# Fitting a helical minibinder to an NTF2 family protein

The target is a nuclear transport factor 2 (NTF2) family protein from Actinomycetes, or possibly one domain of it. Its site is built mostly from strands and loops, with many aromatic and aliphatic side chains and a polar helical edge.

Target sequence: MTTWTNDEPTRIEHEEVINAYRAHLQAMADGDTDTDTLDDLLDDGFTLTHITGYVQPKAEWLSQMRAGRFDYHHVDEKDVTVSIEGDTARLVGRIITDATVYGAHANWPLRLTMDYAHEGDTWTALRSVATTW

Starting binder, 87 residues: SRLKKLLKSIGVTDEETIKALVKLMEKLIKEQAKKLKKRGIKEDVSEEVKEMKEKLKKEAEKYGLSERTVQNIFMIVIGMIFLEVNN

Here is the predicted structure of the unmutated complex.
């Protein structure tokens, strides 16, 4: 613990990004009745890259959640790592989500690679890339 | 060719295995997308989904693929159905 850098601000920043991620996961699970919370966590230019490689715009993702085409019943967090560099952060989280996607109800093991920007007092998600694990 | 890339990305690299799976996946994607376009996306399709997963499982077992790989193939199929329905 005898480095040039102060560990305390770095720990606080890591906690803030992880908290933003956990709020993101909860907002996905609440998306059947409320997409406004998720909307507030996402940059206006946010995209979700699906496991197929399709890059979905924020407005489309939220619209399809409201239409019931993406219904995240429960999101179970498995692990998470965060790397912070300046006012940006990269987070990699593995989840299993109990979800119905286009009528297919299953448990979906996904690895989310997320980029965050520190804007004012908050961390805002810029993009999420989903892969399988 | 997208299905081949996706299969390689989840660790399916044997060319004979890829050819067999792509053929089955393309068939299932087209059939299910056609049904959803005709009947509506919110239709209860739970039995069709079970049948698709079982067909994928049987084909994958011929090539010794794990249950985890079968789940990933199934997820790819569902994702591609979504793209097909919206195109």
């Amino acid at each position: 613990m005898t480095t040039w850098t102060n560990d305390e601000p770095t720990r606080i920043e890591h906690e803030e990004v992880i908290n933003a991620y956990r709020a993101h996961l909860q907002a996905m699970a609440d998306g059947d009745t409320d997409t406004d919370t998720l909307d507030d966590l996402l940059d206006d230019g946010f995209t979700l890259t699906h496991i197929t490689g399709y890059v979905q715009p924020k407005a489309e993702w939220l619209s399809q959640m409201r239409a019931g085409r993406f219904d995240y019943h429960h999101v179970d967090e498995k692990d998470v790592t965060v790397s912070i560099e300046g006012d940006t952060a990269r987070l990699v989280g593995r989840i299993i989500t109990d979800a119905t996607v286009y009528g297919a109800h299953a448990n979906w093991p996904l690895r989310l690679t997320m980029d965050y920007a520190h804007e004012g007092d908050t961390w805002t998600a810029l993009r999420s890339v989903a892969t399988t694990w | 060719s997208r299905l081949k890339k996706l299969l390689k990305s989840i660790g399916v690299t044997d060319e004979e295995t890829i050819k067999a799976l792509v053929k089955l996946m393309e068939k299932l994607i087209k059939e299910q997308a056609k049904k959803l376009k005709k009947r509506g996306i919110k239709e209860d399709v739970s039995e069709e989904v079970k049948e698709m997963k079982e067909k994928l499982k049987k084909e994958a077992e011929k090539y010794g693929l794990s249950e985890r790989t079968v789940q990933n193939i199934f997820m790819i199929v569902i994702g591609m159905i979504f793209l097909e329905v919206n195109n």

All structures and binding outcomes here are computed predictions, not measurements.

The binder starts with helix 4 lying across the site. Its M75 and I78 meet target W108, its F82 sits among target Y54, F70 and Y102, and its R68 and Q71 hydrogen-bond to the target's backbone. Helices 1 and 3 and a loop add contacts at the sides.

Each round makes substitutions in the working design, the best binder so far, and they carry forward only if the prediction improves. Target residues are always labelled as such, and all others are the binder's.

## Helix 4 and the flank at helix 2

Round 1 tries G79->E, and predicted binding surpasses that of the starting design. Glycine only grazes target T52, whereas glutamate lies against target H50 and I51 and hydrogen-bonds to the histidine. The gain could come from filling empty space, from the polar bond, or from both. E79 enters the working design.

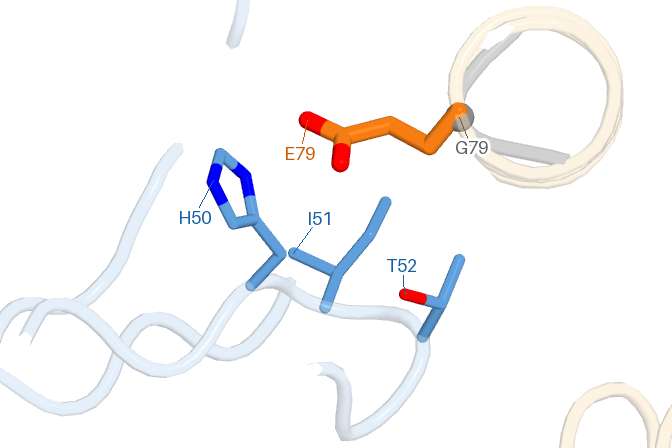
G79->E beside target H50, I51 and T52, with the old side chain gray, the new one orange and target residues blue. Throughout, dashed lines are the polar contacts of just the one model drawn; the text counts only contacts that most of the models share.

In round 2, the modelled interface for M75->K/L83->I is far worse than the working design's. K75 still meets target W108 and P109 but loses methionine's contact with target I51, while I83 stays on target Y54. Nearby, Q71 loses its backbone bond, and E79 trades its bond to target H50 for bonds to target I51 and T52. Burying a charge in a nonpolar patch is plausibly costly, but either substitution could be responsible.

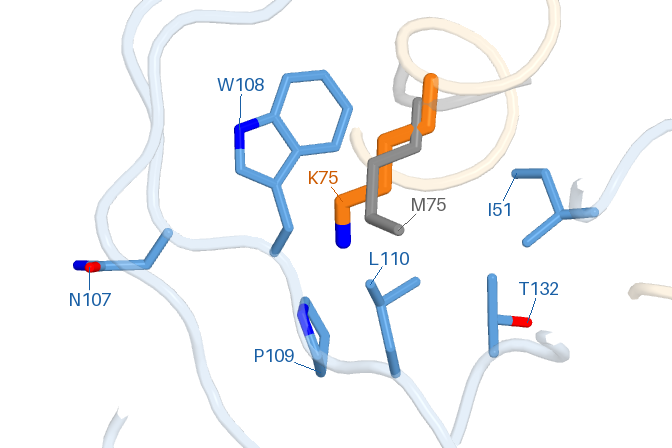
M75->K among target residues including I51, W108 and P109.

When you put Q32->R into the binder in round 3, predicted affinity rises. Glutamine on helix 2 has no lasting target contact, and the longer arginine just reaches target Y102 and G103. Added reach may help, though so light a touch explains little. R32 is kept.

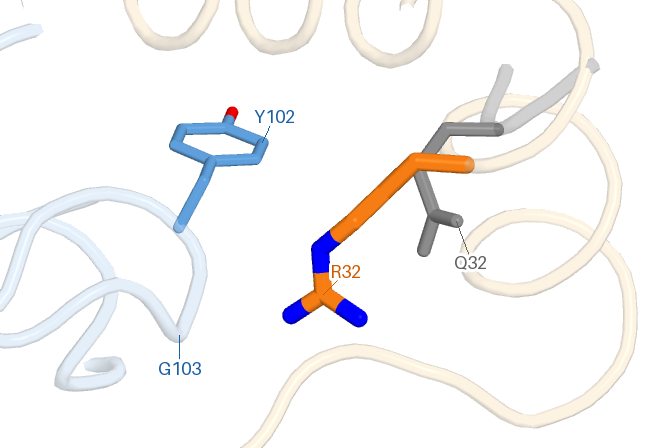
Q32->R near target Y102 and G103.

Round 4, R68->K, is predicted to be a wash. Arginine rests on target P109 and W133 and hydrogen-bonds to the tryptophan's backbone, while lysine merely brushes target W133. These arginine contacts apparently add little, but with no gain, R68 stays.

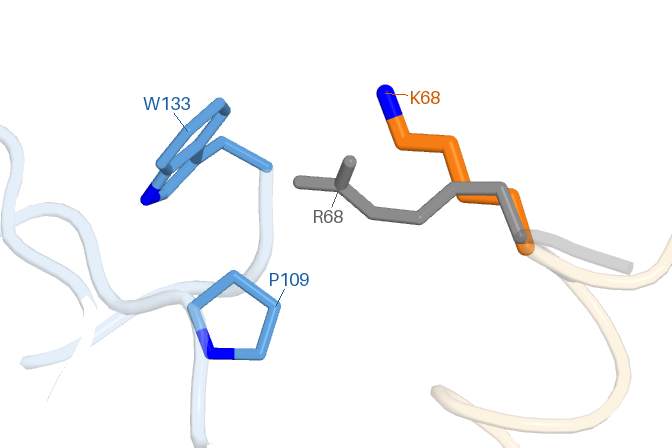
R68->K beside target P109 and W133.

In round 5, computed binding by the E79->L/L83->I variant trails the working design by a wide margin. L79 keeps contact with target I51, T52 and W108 but gives up target H50, and I83 still meets target Y54. Further along helix 4, F82, V85 and N86 lose contacts with target H50, Y102 and E60, respectively. Isoleucine branches close to the backbone and may fit this helix less easily than leucine, although this round cannot separate the two changes.

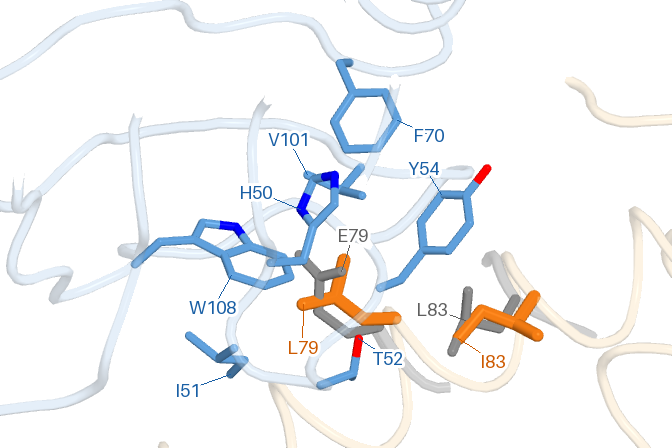
E79->L/L83->I with target residues including H50, I51, T52, Y54 and W108.

## Helix 1 and the rim of the site

Round 6 brings L6->Y, whose predicted interface is far worse than the working design's. Leucine on helix 1 sits against target T52. Tyrosine lies against target I51 and T132 instead, and N86 loses its bond to target E60. New contacts appear at R2, M75 and I76, but the bulky ring may be shifting how the binder sits. Extra contacts need not mean a better fit.

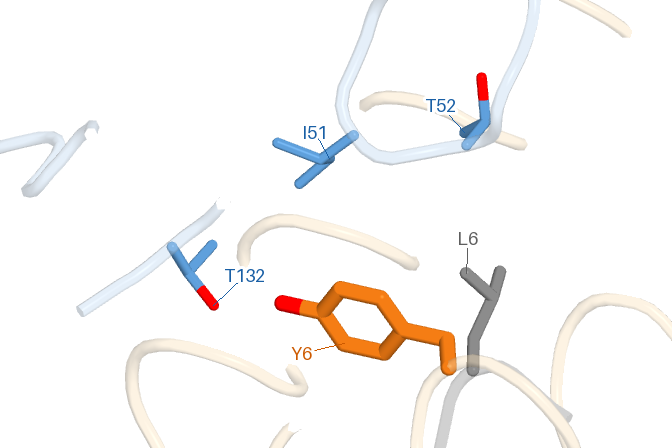
L6->Y near target I51, T52 and T132.

With R68->V/Q71->S in the binder for round 7, expected affinity falls sharply. Valine hardly reaches target W133, and serine makes no stable contact. The backbone bonds to target W133 and N107 disappear, as does both residues' packing against target P109. Shortening both side chains probably leaves this end of helix 4 poorly anchored.

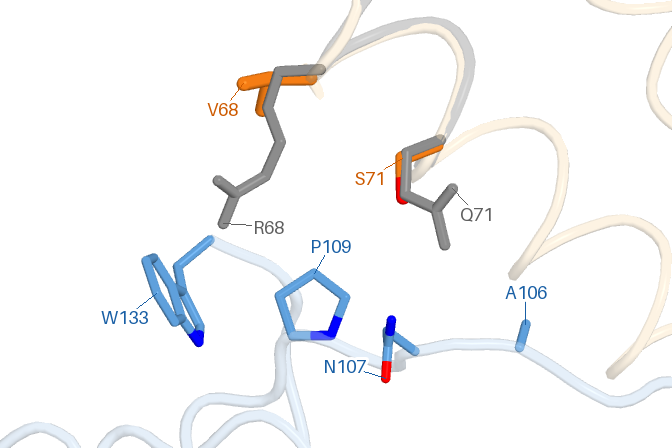
R68->V/Q71->S beside target A106, N107, P109 and W133.

Round 8, I41->A/L83->F, gives a large predicted impairment. In the binder's loop, isoleucine spans target R69 and Y102, whereas alanine reaches only the arginine. F83 remains on target Y54, and F82 gains target Q64, but N86 loses its bond to target E60. Lost loop packing and crowding at position 83 are both reasonable suspects.

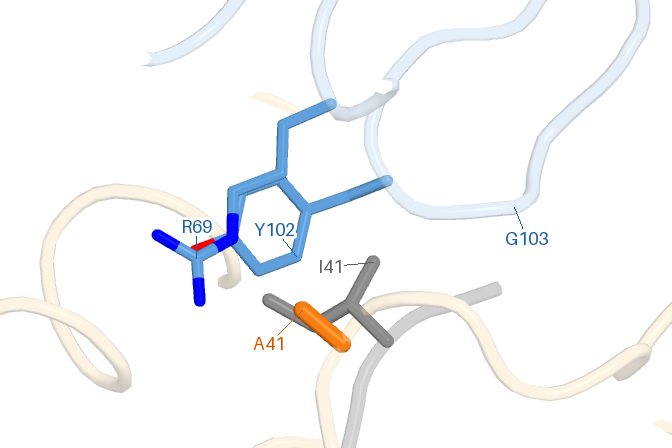
I41->A near target R69, Y102 and G103.

In round 9, modelled binding by the I10->M variant falls short of the working design. Isoleucine rests against target T132, which methionine only skims. I76 gains a contact, but E79, F82 and N86 each lose one. The compact, branched side chain may support this edge better than a flexible one.

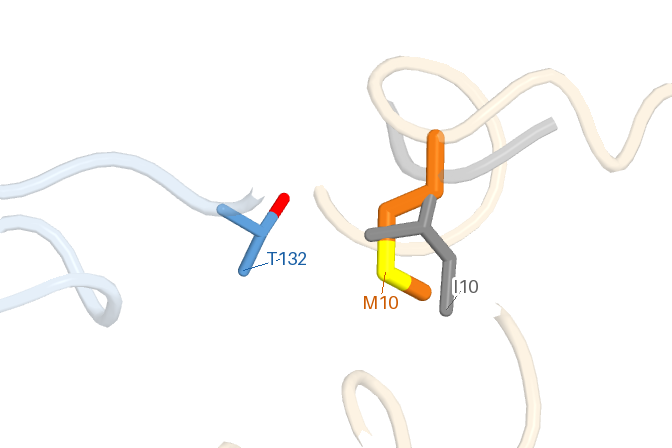
I10->M beside target T132.

For V45->S/I76->L in round 10, the computed interface is better than the working design's. Position 45 only grazes target G103 as either residue. At position 76, a glancing approach to target I51 and T52 becomes firm packing against target I51. That nonpolar fit is the more visible explanation, though serine may also contribute. Both substitutions are carried forward.

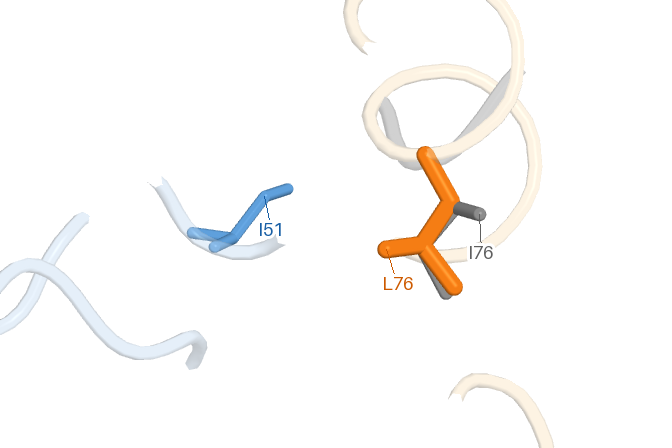
I76->L beside target I51.

## The target's Y102 to P109 stretch and its surroundings

When V49->L goes into the binder in round 11, predicted affinity drops. Both side chains meet target A104 from helix 3. However, R32 loses a hydrogen bond that it makes in the current working design, to the backbone of target Y102. The larger leucine may disturb a close approach to this loop.

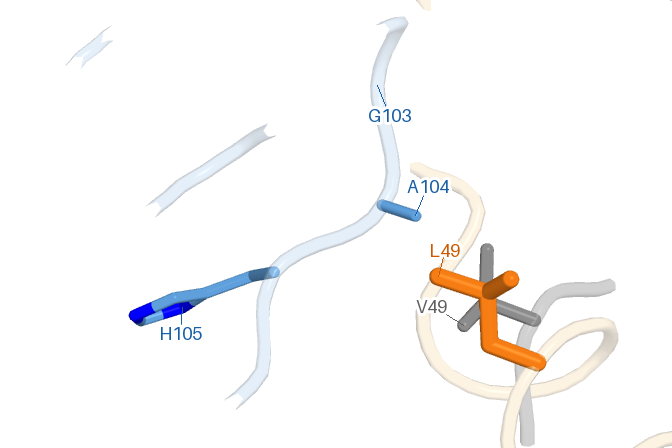
V49->L near target G103, A104 and H105.

Round 12, Q71->N, is a probable wash in the prediction. The shorter amide preserves the hydrogen bond to the backbone of target N107, although neither it nor R68 now rests on target P109. This suggests that the packing is dispensable while the bond survives. Q71 stays.

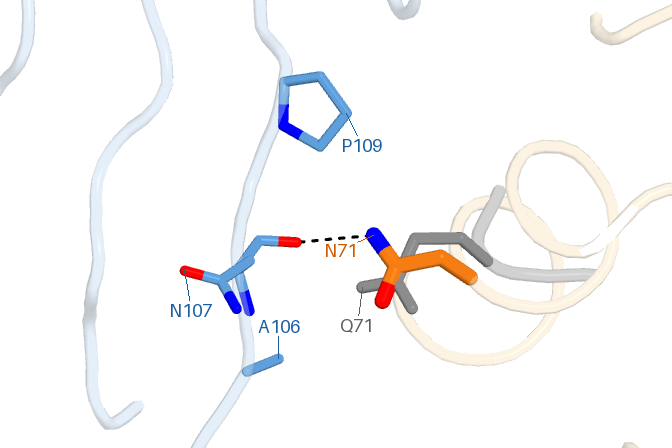
Q71->N beside target A106, N107 and P109.

In round 13, predicted binding by the L6->F/L36->F variant trails the working design. F36 settles against target Y102, which leucine scarcely reaches. F6 leaves target T52 for target I51 and T132, and I10 loses its contact with target T132. The resemblance to round 6 casts suspicion on the ring at position 6, though F36 is not tested alone.

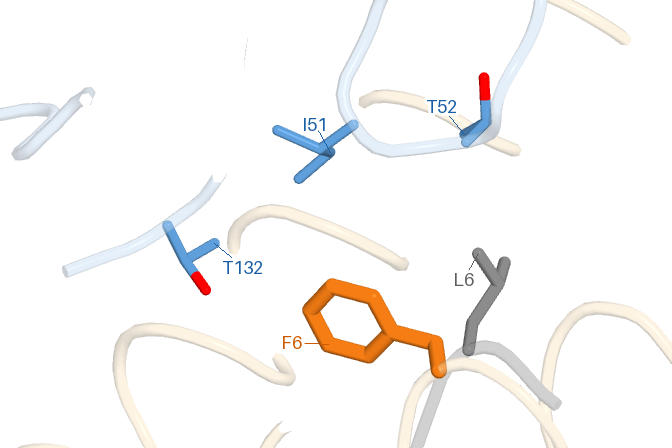
L6->F near target I51, T52 and T132.

Round 14 tests R68->F/L83->E, and the modelled interface is worse than the working design's. F68 lies against target W133 but lacks arginine's backbone bond and its contact with target P109. E83 stays on target Y54 and replaces packing against target T52 with a hydrogen bond. I10 and N72 both lose target T132. The new bond may not repay the cost of stripping water from a carboxylate, but the two effects are entangled.

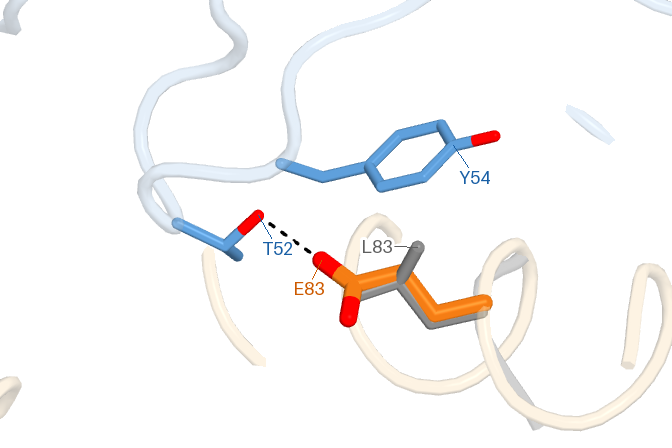
L83->E beside target T52 and Y54.

Putting I41->L/N86->Y into the binder in round 15 lowers expected affinity. L41 retains isoleucine's partners, target R69 and Y102. Y86 leans on target R69, giving up asparagine's hydrogen bonds to target E60 and Q64. I78 gains target Y102, but R32 loses its backbone bond and F82 loses target H50 and F70. A small amide may suit this polar edge better, although L41 could share the blame.

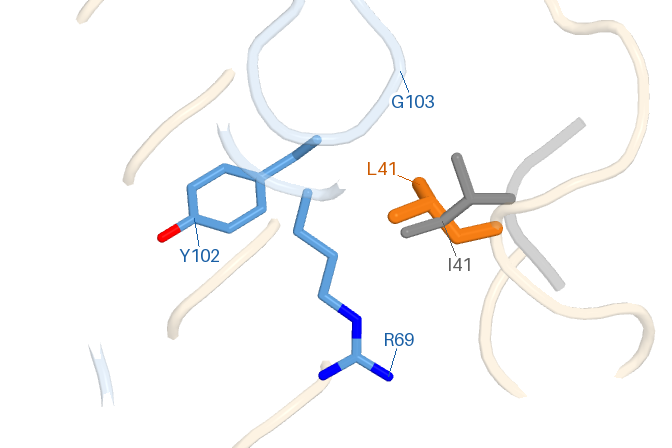
I41->L near target R69, Y102 and G103.

## The target's H50 to Y54 patch and C-terminus

Round 16, E79->L alone, comes out about even in predicted binding. Leucine loses the bond and packing with target H50, which F82 also leaves, but it still lies against target I51, T52 and W108. Filling the space therefore seems to matter more than the hydrogen bond. This also points to L83->I, alone or in combination, as the trouble in round 5, though the working design has changed since. E79 stays.

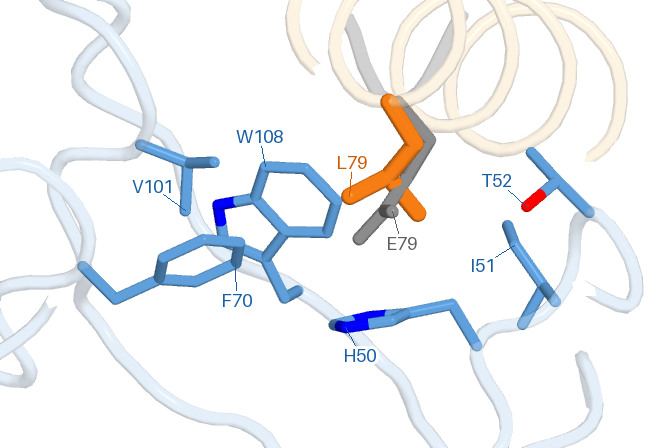
E79->L among target residues including H50, I51, T52 and W108.

Round 17 retries R68->K, and computed binding resembles that of the working design. Lysine now rests on target W133, without arginine's backbone bond or its contact with target P109. As in round 4, either long, positive side chain seems adequate, and R68 remains.

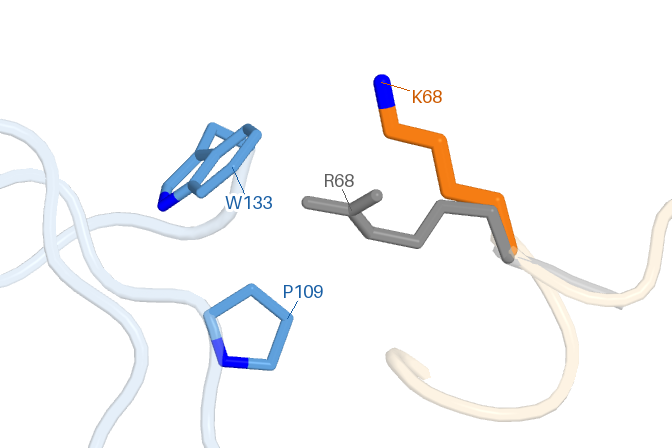
R68->K with target P109 and W133.

For R2->L in round 18, the predicted interface is about equal to the working design's. Both side chains only brush target T52, so their chemistry probably matters little there. R2 is retained.

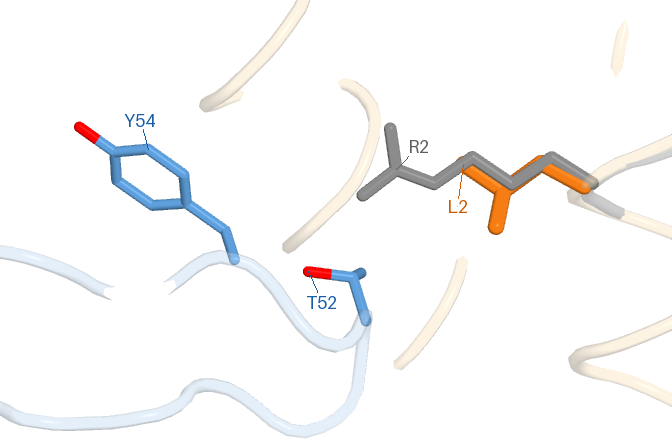
R2->L near target T52 and Y54.

When you put F82->Y into the binder in round 19, predicted affinity falls. The ring stays among target Y54, F70 and Y102, exchanges target H50 for target Q64, and gains hydrogen bonds to target Q56 and E60. Those bonds may not offset the cost of burying a hydroxyl or displacing the ring.

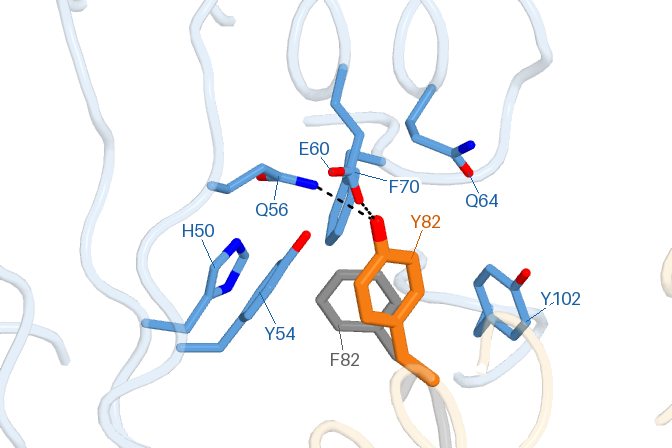
F82->Y among target H50, Y54, Q56, E60, Q64, F70 and Y102.

## The whole interface

The best design overall carries Q32->R/V45->S/I76->L/G79->E. Its predicted binding is far better than the starting design's, and its interface is modelled with confidence.

Final sequence: SRLKKLLKSIGVTDEETIKALVKLMEKLIKERAKKLKKRGIKEDSSEEVKEMKEKLKKEAEKYGLSERTVQNIFMLVIEMIFLEVNN

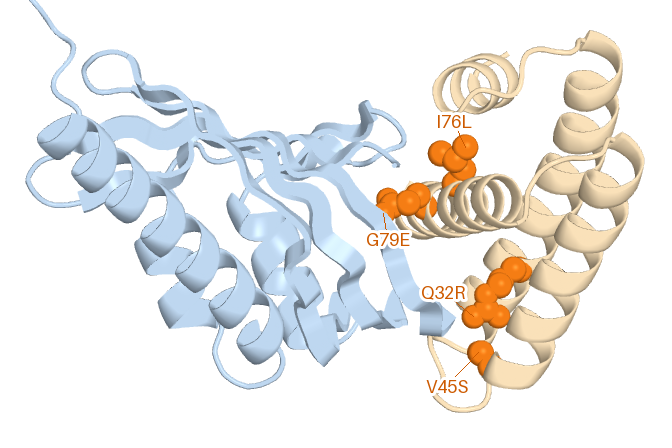
The final complex, with the target pale blue, the binder pale orange and side chains that differ from the start as orange spheres.

The predictions favor a largely nonpolar helix 4 face, with M75 and I78 against target W108, L76 against target I51, F82 in the aromatic cluster and L83 on target T52 and Y54. Of these, I78 is never varied, and positions 75, 76 and 83 change only in pairs. Position 79 benefits from a side chain that fills the gap beside target I51, and glutamate and leucine serve about equally.

At the ends of that helix, the predictions favor polar groups: arginine or lysine at 68, an amide at 71 for the backbone of target N107, and probably asparagine at 86 for target E60 and Q64. On the flanks they favor arginine at 32, reaching target Y102, and aliphatic residues of the existing sizes at L6, I10, V49 and probably I41.

They argue against a ring at 6, methionine at 10, leucine at 49, tyrosine at 82, and shortening 68 and 71 together. Paired substitutions also warn, less firmly, against a charge at 75 or replacing L83. On this target, a side chain that fits the available space appears to count for more than an extra hydrogen bond.